Interviewer: The target is a DUF551 domain-containing protein from Stenotrophomonas.

Target sequence: MSKESIEQRARELLAECARKIGQPEYAYHVGCGGDLDLEDQALIETLMVALTPQWQPIESAPKGQEVLVWRTDQGVFIAMIATPDMVMSESDIEECCLPEDFEEWYCEAWGWLEDDLRPTRWMPKPAEPEAV

Starting minibinder: LARPLRFAERLLIDADSPAEFKEIRHLLMSLRRFVTDKAIKAEVYRNIALGRNASSPAGQRMHYREALRLIKDFLRRELAQ

Predicted starting complex, target first:
Amino acid sequence: MSKESIEQRARELLAECARKIGQPEYAYHVGCGGDLDLEDQALIETLMVALTPQWQPIESAPKGQEVLVWRTDQGVFIAMIATPDMVMSESDIEECCLPEDFEEWYCEAWGWLEDDLRPTRWMPKPAEPEAV
Amino acid sequence: LARPLRFAERLLIDADSPAEFKEIRHLLMSLRRFVTDKAIKAEVYRNIALGRNASSPAGQRMHYREALRLIKDFLRRELAQ
Repeated sequence: MSKESIEQRARELLAECARKIGQPEYAYHVGCGGDLDLEDQALIETLMVALTPQWQPIESAPKGQEVLVWRTDQGVFIAMIATPDMVMSESDIEECCLPEDFEEWYCEAWGWLEDDLRPTRWMPKPAEPEAV
Repeated sequence: LARPLRFAERLLIDADSPAEFKEIRHLLMSLRRFVTDKAIKAEVYRNIALGRNASSPAGQRMHYREALRLIKDFLRRELAQ
């Protein structure tokens, strides 16, 4: 998301708060990009930090758990750093000639991602919705 | 390497189901690891991606066969040295 899009989302949250406390004209002012006082500008900046996706360098990704990853040509997808025994049968391992110590990014749609296909950013998966 | 290449060839004769195409895609991605020429490696991936996005089983088989052909041609050239 662009910085401008994140700012507009933060402003929409502030505008919603203003409507809830009975200030619809101020909500309109905020939502349309109006000037803010120091307190509300600080609030908007704090909300923008909270709304910014926290993509991390791929080198810090945990092994053995599914995470969200990103690569410029593919966008966002789910992958994990895996060993073949986590995701393949022994017969499939033999057919692919994988070395015993093989460890690499794996995704369900493509299989193994190596070299130029490795993702370059990651973040944790969001919490699942509460089940009823 | 000869056994995985023959396995890929056999799967591609009559693959028709999504599960078969996923298996082929994963095998081709594994075999792509042995292609060291960057341009050929990229073209292999391009064909695998075109296969995944094809609208018909025949289209999928066509693109995956081309990816396999590129891999086989590269490996044969390397062995001839």

Designer: All structures and changes in binding here are computed predictions, unconfirmed by measurement.

Interviewer: What does P4R/K41Y/R52E do to the binder?

Designer: It comes out far behind the start in the prediction, with no reliable binding arrangement. K41, on helix 3, loses the charge that pairs it with the target's E114 and D115, and E52 brings acid to an already acidic surface. Both plausibly hurt.

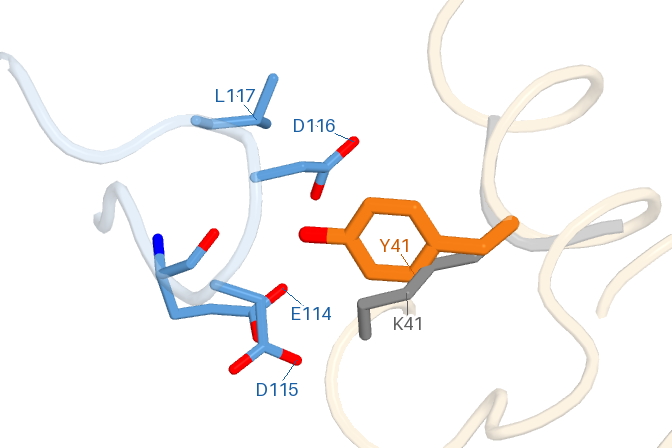
K41Y overlaid on the earlier pose near target E114 and D115, with the old side chain gray, the new orange and target residues blue. Only one of the repeated predictions is pictured each time, with dashes for its possible hydrogen bonds; the text counts only contacts that most of the models share.

Interviewer: And R3S/F34L/K41L?

Designer: It scores far below the start and cannot be placed with confidence. R3 and F34 only graze the target, so I suspect the loss of K41's salt bridges.

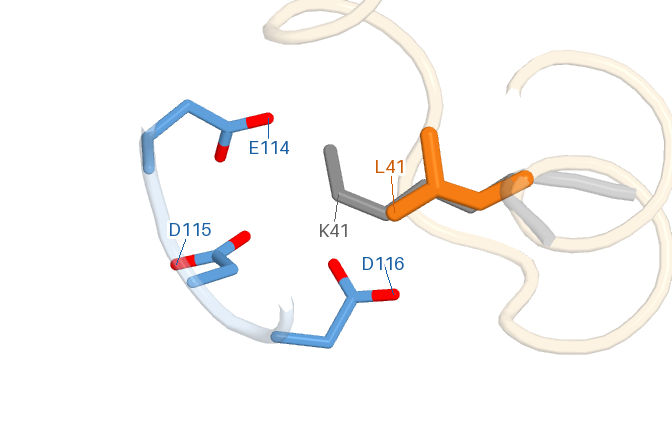
K41L overlaid on the earlier pose beside target E114, D115 and D116.

Interviewer: How about F7Y/A49L/Q60T?

Designer: That is expected to be a weaker binder. Y7, on helix 1, still touches target E95, L49 still touches target W110, and position 60 stays off the interface. The binder's H26 loses contact with target Y106, but the cause of the decline is unclear.

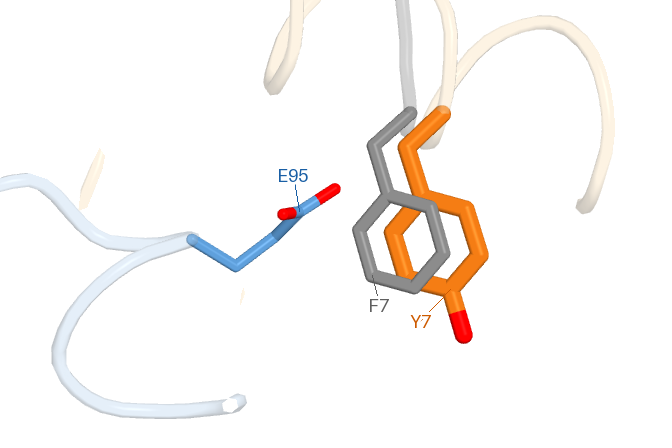
F7Y beside target E95.

Interviewer: What happens with R3L/R25K/R33Y?

Designer: It scores below the start, and its placement is uncertain. On helix 2, R25 hydrogen-bonds to the backbone of target A109 and lies against W110, which lysine may not manage without arginine's flat tip. Y33 also removes a positive charge near target E114.

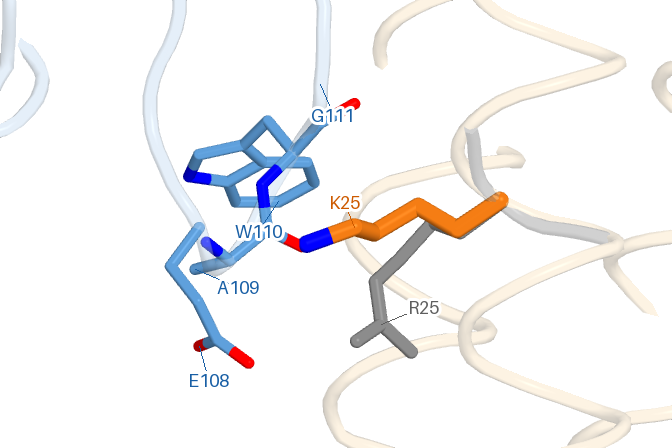
R25K overlaid on the earlier pose near target A109 and W110.

Interviewer: And H26Y/K41R/Y45W?

Designer: The prediction puts it far behind, without a dependable complex. H26 nestles among target Y106, W110 and G111, making backbone hydrogen bonds, while Y45 hydrogen-bonds to target R71. Larger rings may fit neither site.

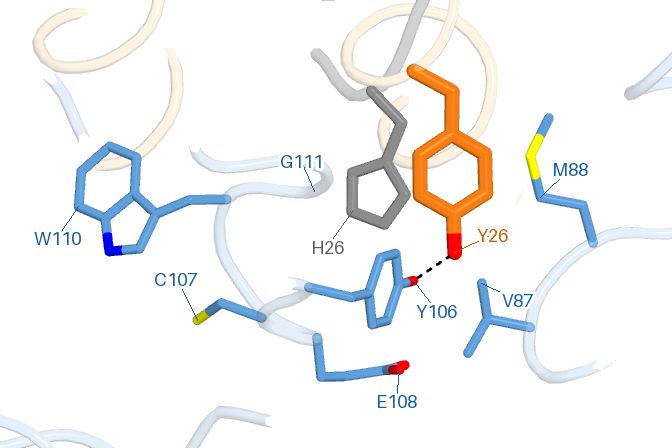
H26Y near target Y106, E108, W110 and G111.

Interviewer: What about R3Q/R25N/A49L?

Designer: It is expected to bind much more weakly, and no trustworthy arrangement emerges. Asparagine is probably too short to replace R25 at the target's A109 backbone, though A49L also appears in an earlier losing mutant.

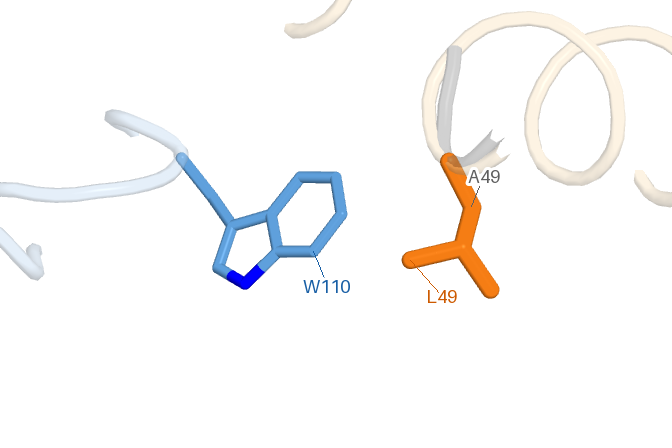
A49L overlaid on the earlier pose beside target W110.

Interviewer: How does P4V/F7K/L70V fare?

Designer: It scores below the start. K7 turns a simple contact into salt bridges with target D92 and E95, V4 trades target C97 for C96, and position 70 makes no steady contact. The binder's R33 gains a bridge to target E114 as R32 loses one. These exchanges don't explain the decline.

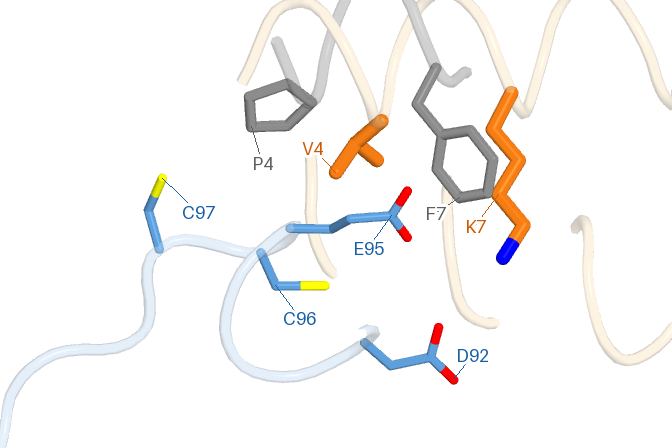
P4V/F7K near target D92, E95, C96 and C97.

Interviewer: And L1F/F7M/A49M?

Designer: It falls far behind in the prediction, with its position unresolved. All three side chains stay nonpolar, and the old contacts with target C97, E95 and W110 offer no clear explanation.

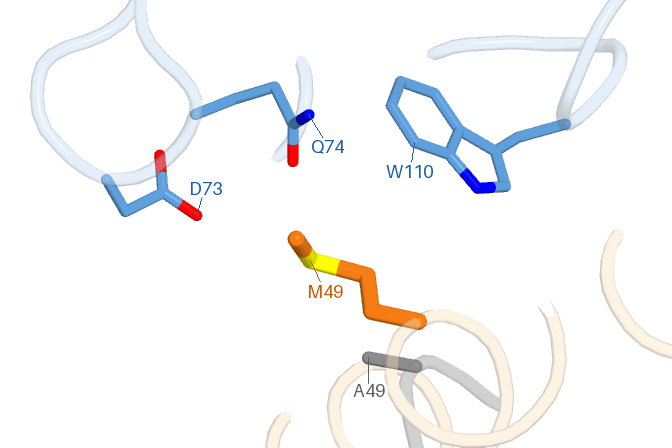
A49M near target D73, Q74 and W110.

Interviewer: What does E23Y/H26Q/M29K do?

Designer: It scores far below the start and finds no convincing fit. M29 rests against target W110 and L117, a greasy patch where lysine's charge would be costly to bury. Q26 also gives up histidine's ring contacts, so blame may be shared.

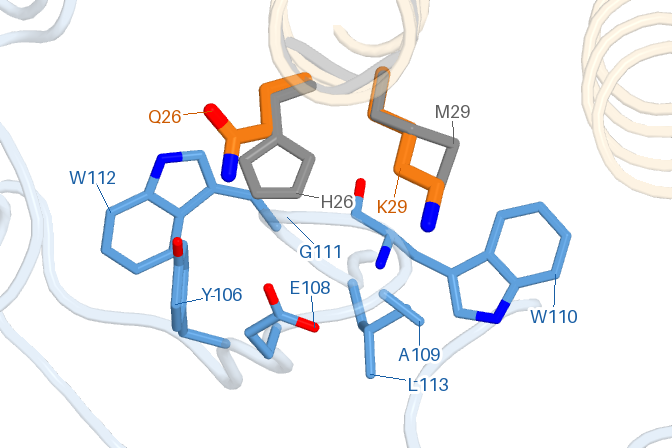
H26Q/M29K overlaid on the earlier pose near target Y106, W110 and G111.

Interviewer: And F7K/A49K/R52F?

Designer: This comes out ahead in the prediction and becomes the working design. K7 again bridges to target D92 and E95. Where alanine only touched target W110, K49 also reaches D73 with a salt bridge and a backbone hydrogen bond. F52 keeps arginine's W110 contact and adds target A109. Matching acids with lysines and tryptophan with an aromatic ring probably helps, but no single edit can be credited.

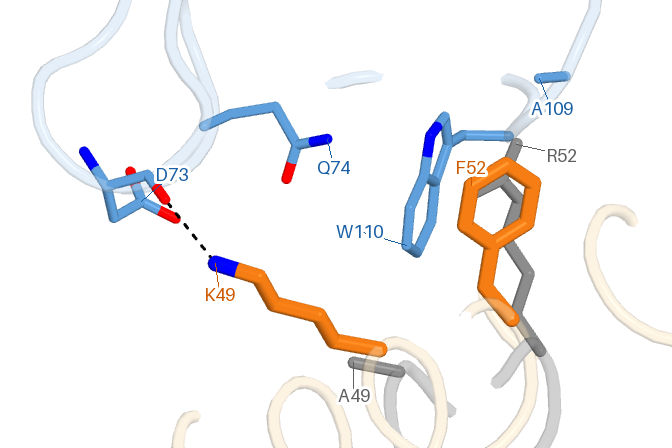
A49K/R52F near target D73, A109 and W110.

Interviewer: What does L12I/L27R/I48L do on top of that?

Designer: It is expected to be a stronger binder, so all three carry forward. L27, on helix 2, only brushed target C96, whereas R27 bridges to D92 and E95. That may outweigh K7 losing D92 and the binder losing hydrogen bonds to D73. L48 touches target W110 as isoleucine did, and position 12 stays off the interface.

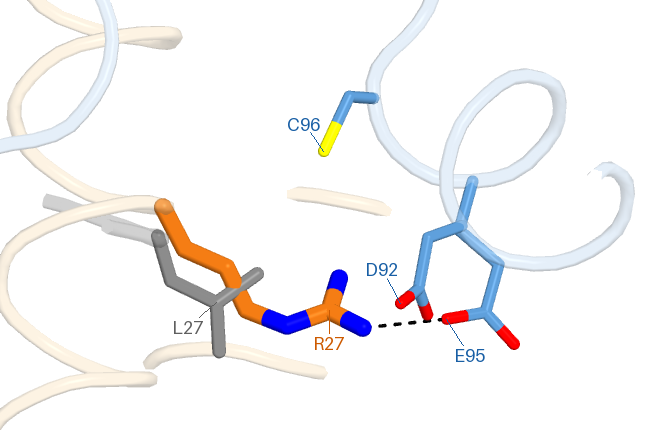
L27R near target D92, E95 and C96.

Interviewer: And R25M/R32S/K41H?

Designer: It scores far below the working design, with no reliable placement. Three positive charges go, probably taking with them R25's backbone bond and the bridges from R32 and K41 to the target's acidic loop, E114 to D116.

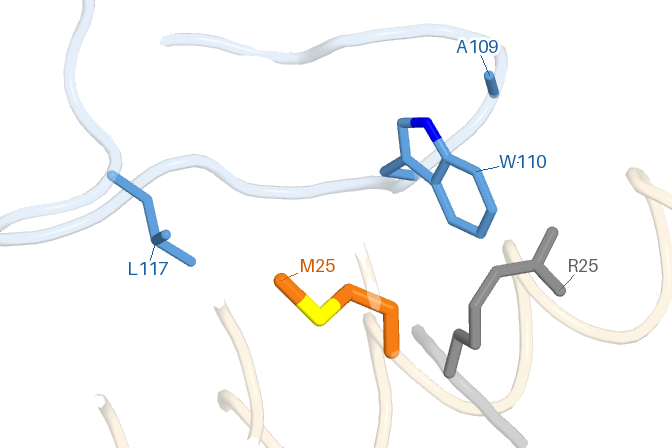
R25M near target A109, W110 and L117.

Interviewer: How about P4I/R25F/F52L?

Designer: A much weaker binder is expected, and the complex is uncertain. F25 cannot make arginine's side-chain hydrogen bond to target A109, and L52 removes a ring from beside W110. Either could matter.

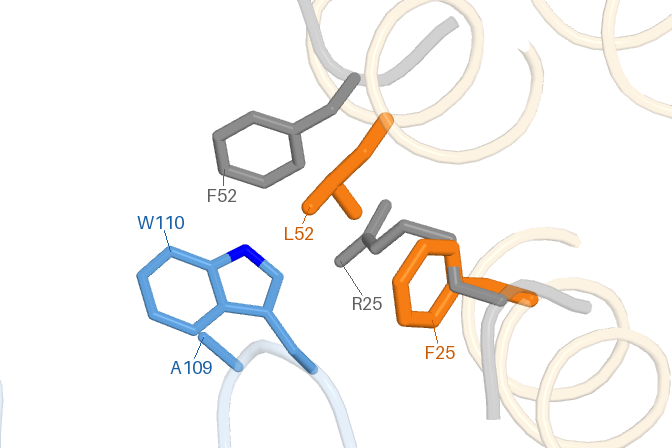
R25F/F52L beside target A109 and W110.

Interviewer: What about E23K/H26K/Q60T?

Designer: It scores above the working design and replaces it. K26 keeps histidine's bond to the backbone of target E108 and loses the one to G111, but adds a salt bridge with E108 and a hydrogen bond to Y106. K23 makes no steady contact, yet removes a negative charge near target D92. T60 stays off the interface. Better charge matching is the likely reason.

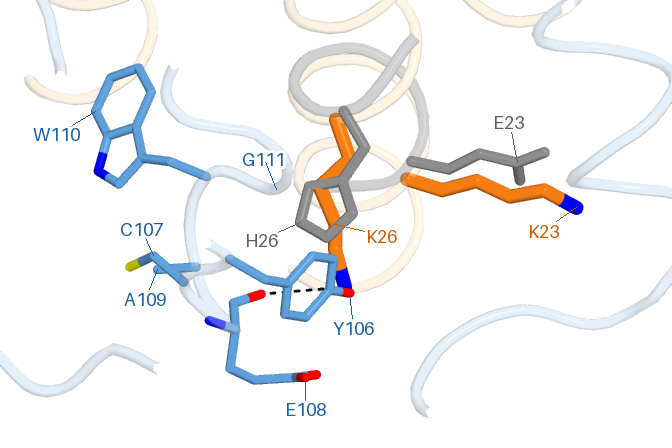
E23K/H26K, with target Y106, E108, W110 and G111.

Interviewer: And M29L/F34M/F52M?

Designer: The prediction leaves it far behind. L29 and M52 still touch target W110, while M34 loses a faint contact with the target's cysteines. The binder's S30 leaves target C96, and R33 takes over R32's bridge to E114. Shape may matter as much as greasiness, but the contacts say little about so large a drop.

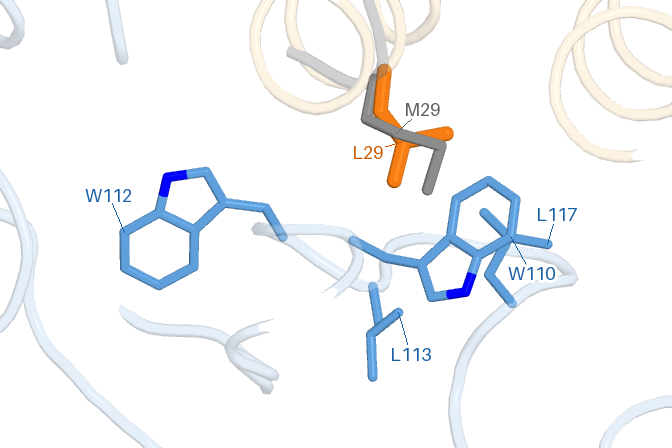
M29L near target W110 and L117.

Interviewer: What happens with K26R/R27N/Y45L?

Designer: It scores far below the working design. R26 keeps the backbone bond to target E108 but loses that salt bridge, along with Y106, W110 and G111. N27 no longer reaches target E95, and L45 gives up R71 and W110, keeping only L117. Salt bridges gained elsewhere apparently cannot compensate.

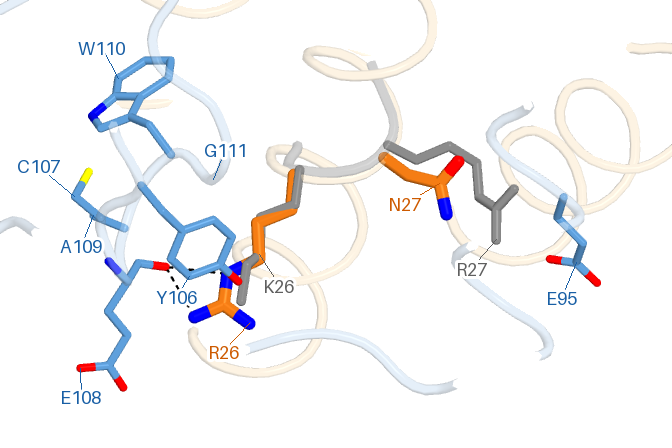
K26R/R27N near target E95, Y106, E108 and W110.

Interviewer: And K22Q/R25Y/R32Y?

Designer: It is expected to bind far more weakly, with no credible arrangement. Helix 2 loses three positive side chains that held target E108, A109, E114 and D116. Neutral replacements cannot form the salt bridges.

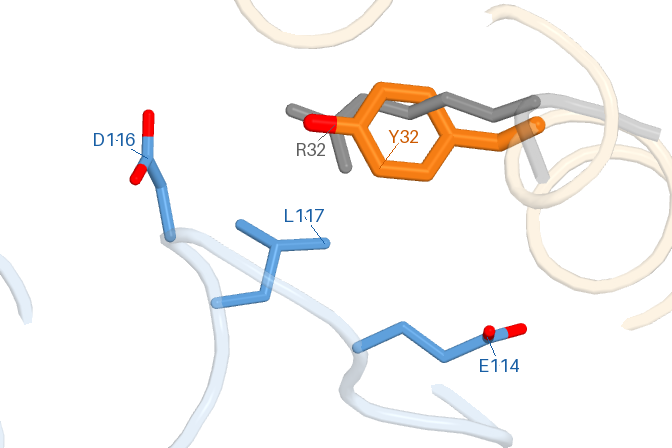
R32Y near target E114, D116 and L117.

Interviewer: How does K26R/R32K/Y45A fare?

Designer: It comes out far behind in the prediction. This time R26 keeps most of lysine's interactions, which points toward the other edits. K32 bridges to target E114 but loses D116 and L117. A45 loses R71 and W110 and hardly reaches L117.

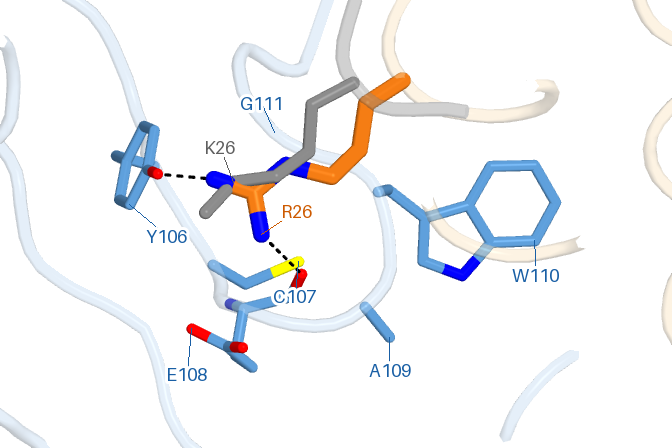
K26R near target Y106, E108 and W110.

Interviewer: Which design is best overall?

Designer: The working design, F7K/L12I/E23K/H26K/L27R/I48L/A49K/R52F/Q60T, which scores far above the start and has a confidently predicted interface.

Its sequence: LARPLRKAERLIIDADSPAEFKKIRKRLMSLRRFVTDKAIKAEVYRNLKLGFNASSPAGTRMHYREALRLIKDFLRRELAQ

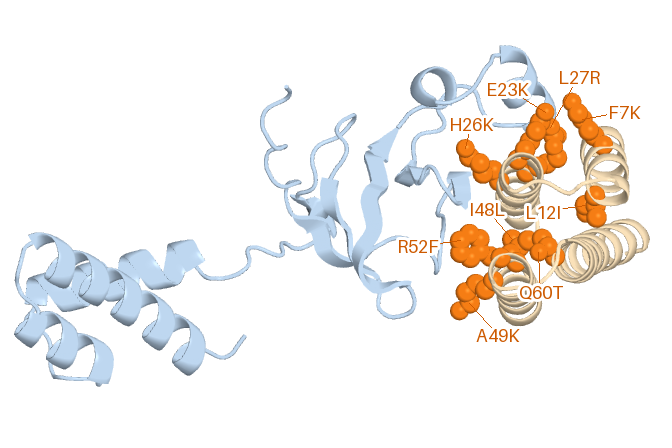
The final complex, with the target pale blue, the binder pale orange and side chains that differ from the start as orange spheres.

Interviewer: What does this target want from a binder?

Designer: The predictions favor a snug surround for target W110, bordered by positive charge and supplied mainly by binder helices 2 and 3. M29, Y45, L48, F52 and the long stems of R25, K26 and K49 meet that tryptophan. R25 also bonds to the target's A109 backbone, and Y45 to its R71.

Among the target's acids, E95 pairs with K7 and R27, E108 with K22 and K26, and the E114 to D116 loop with R32 and K41.

Edits come in groups, so individual rules are inferences. Still, every mutant that replaces R25, M29, R32, K41 or Y45 scores lower, even with a similar side chain. The predictions favor keeping those five, and avoiding acids opposite the target's acids, charge at position 29 and a smaller side chain at 45.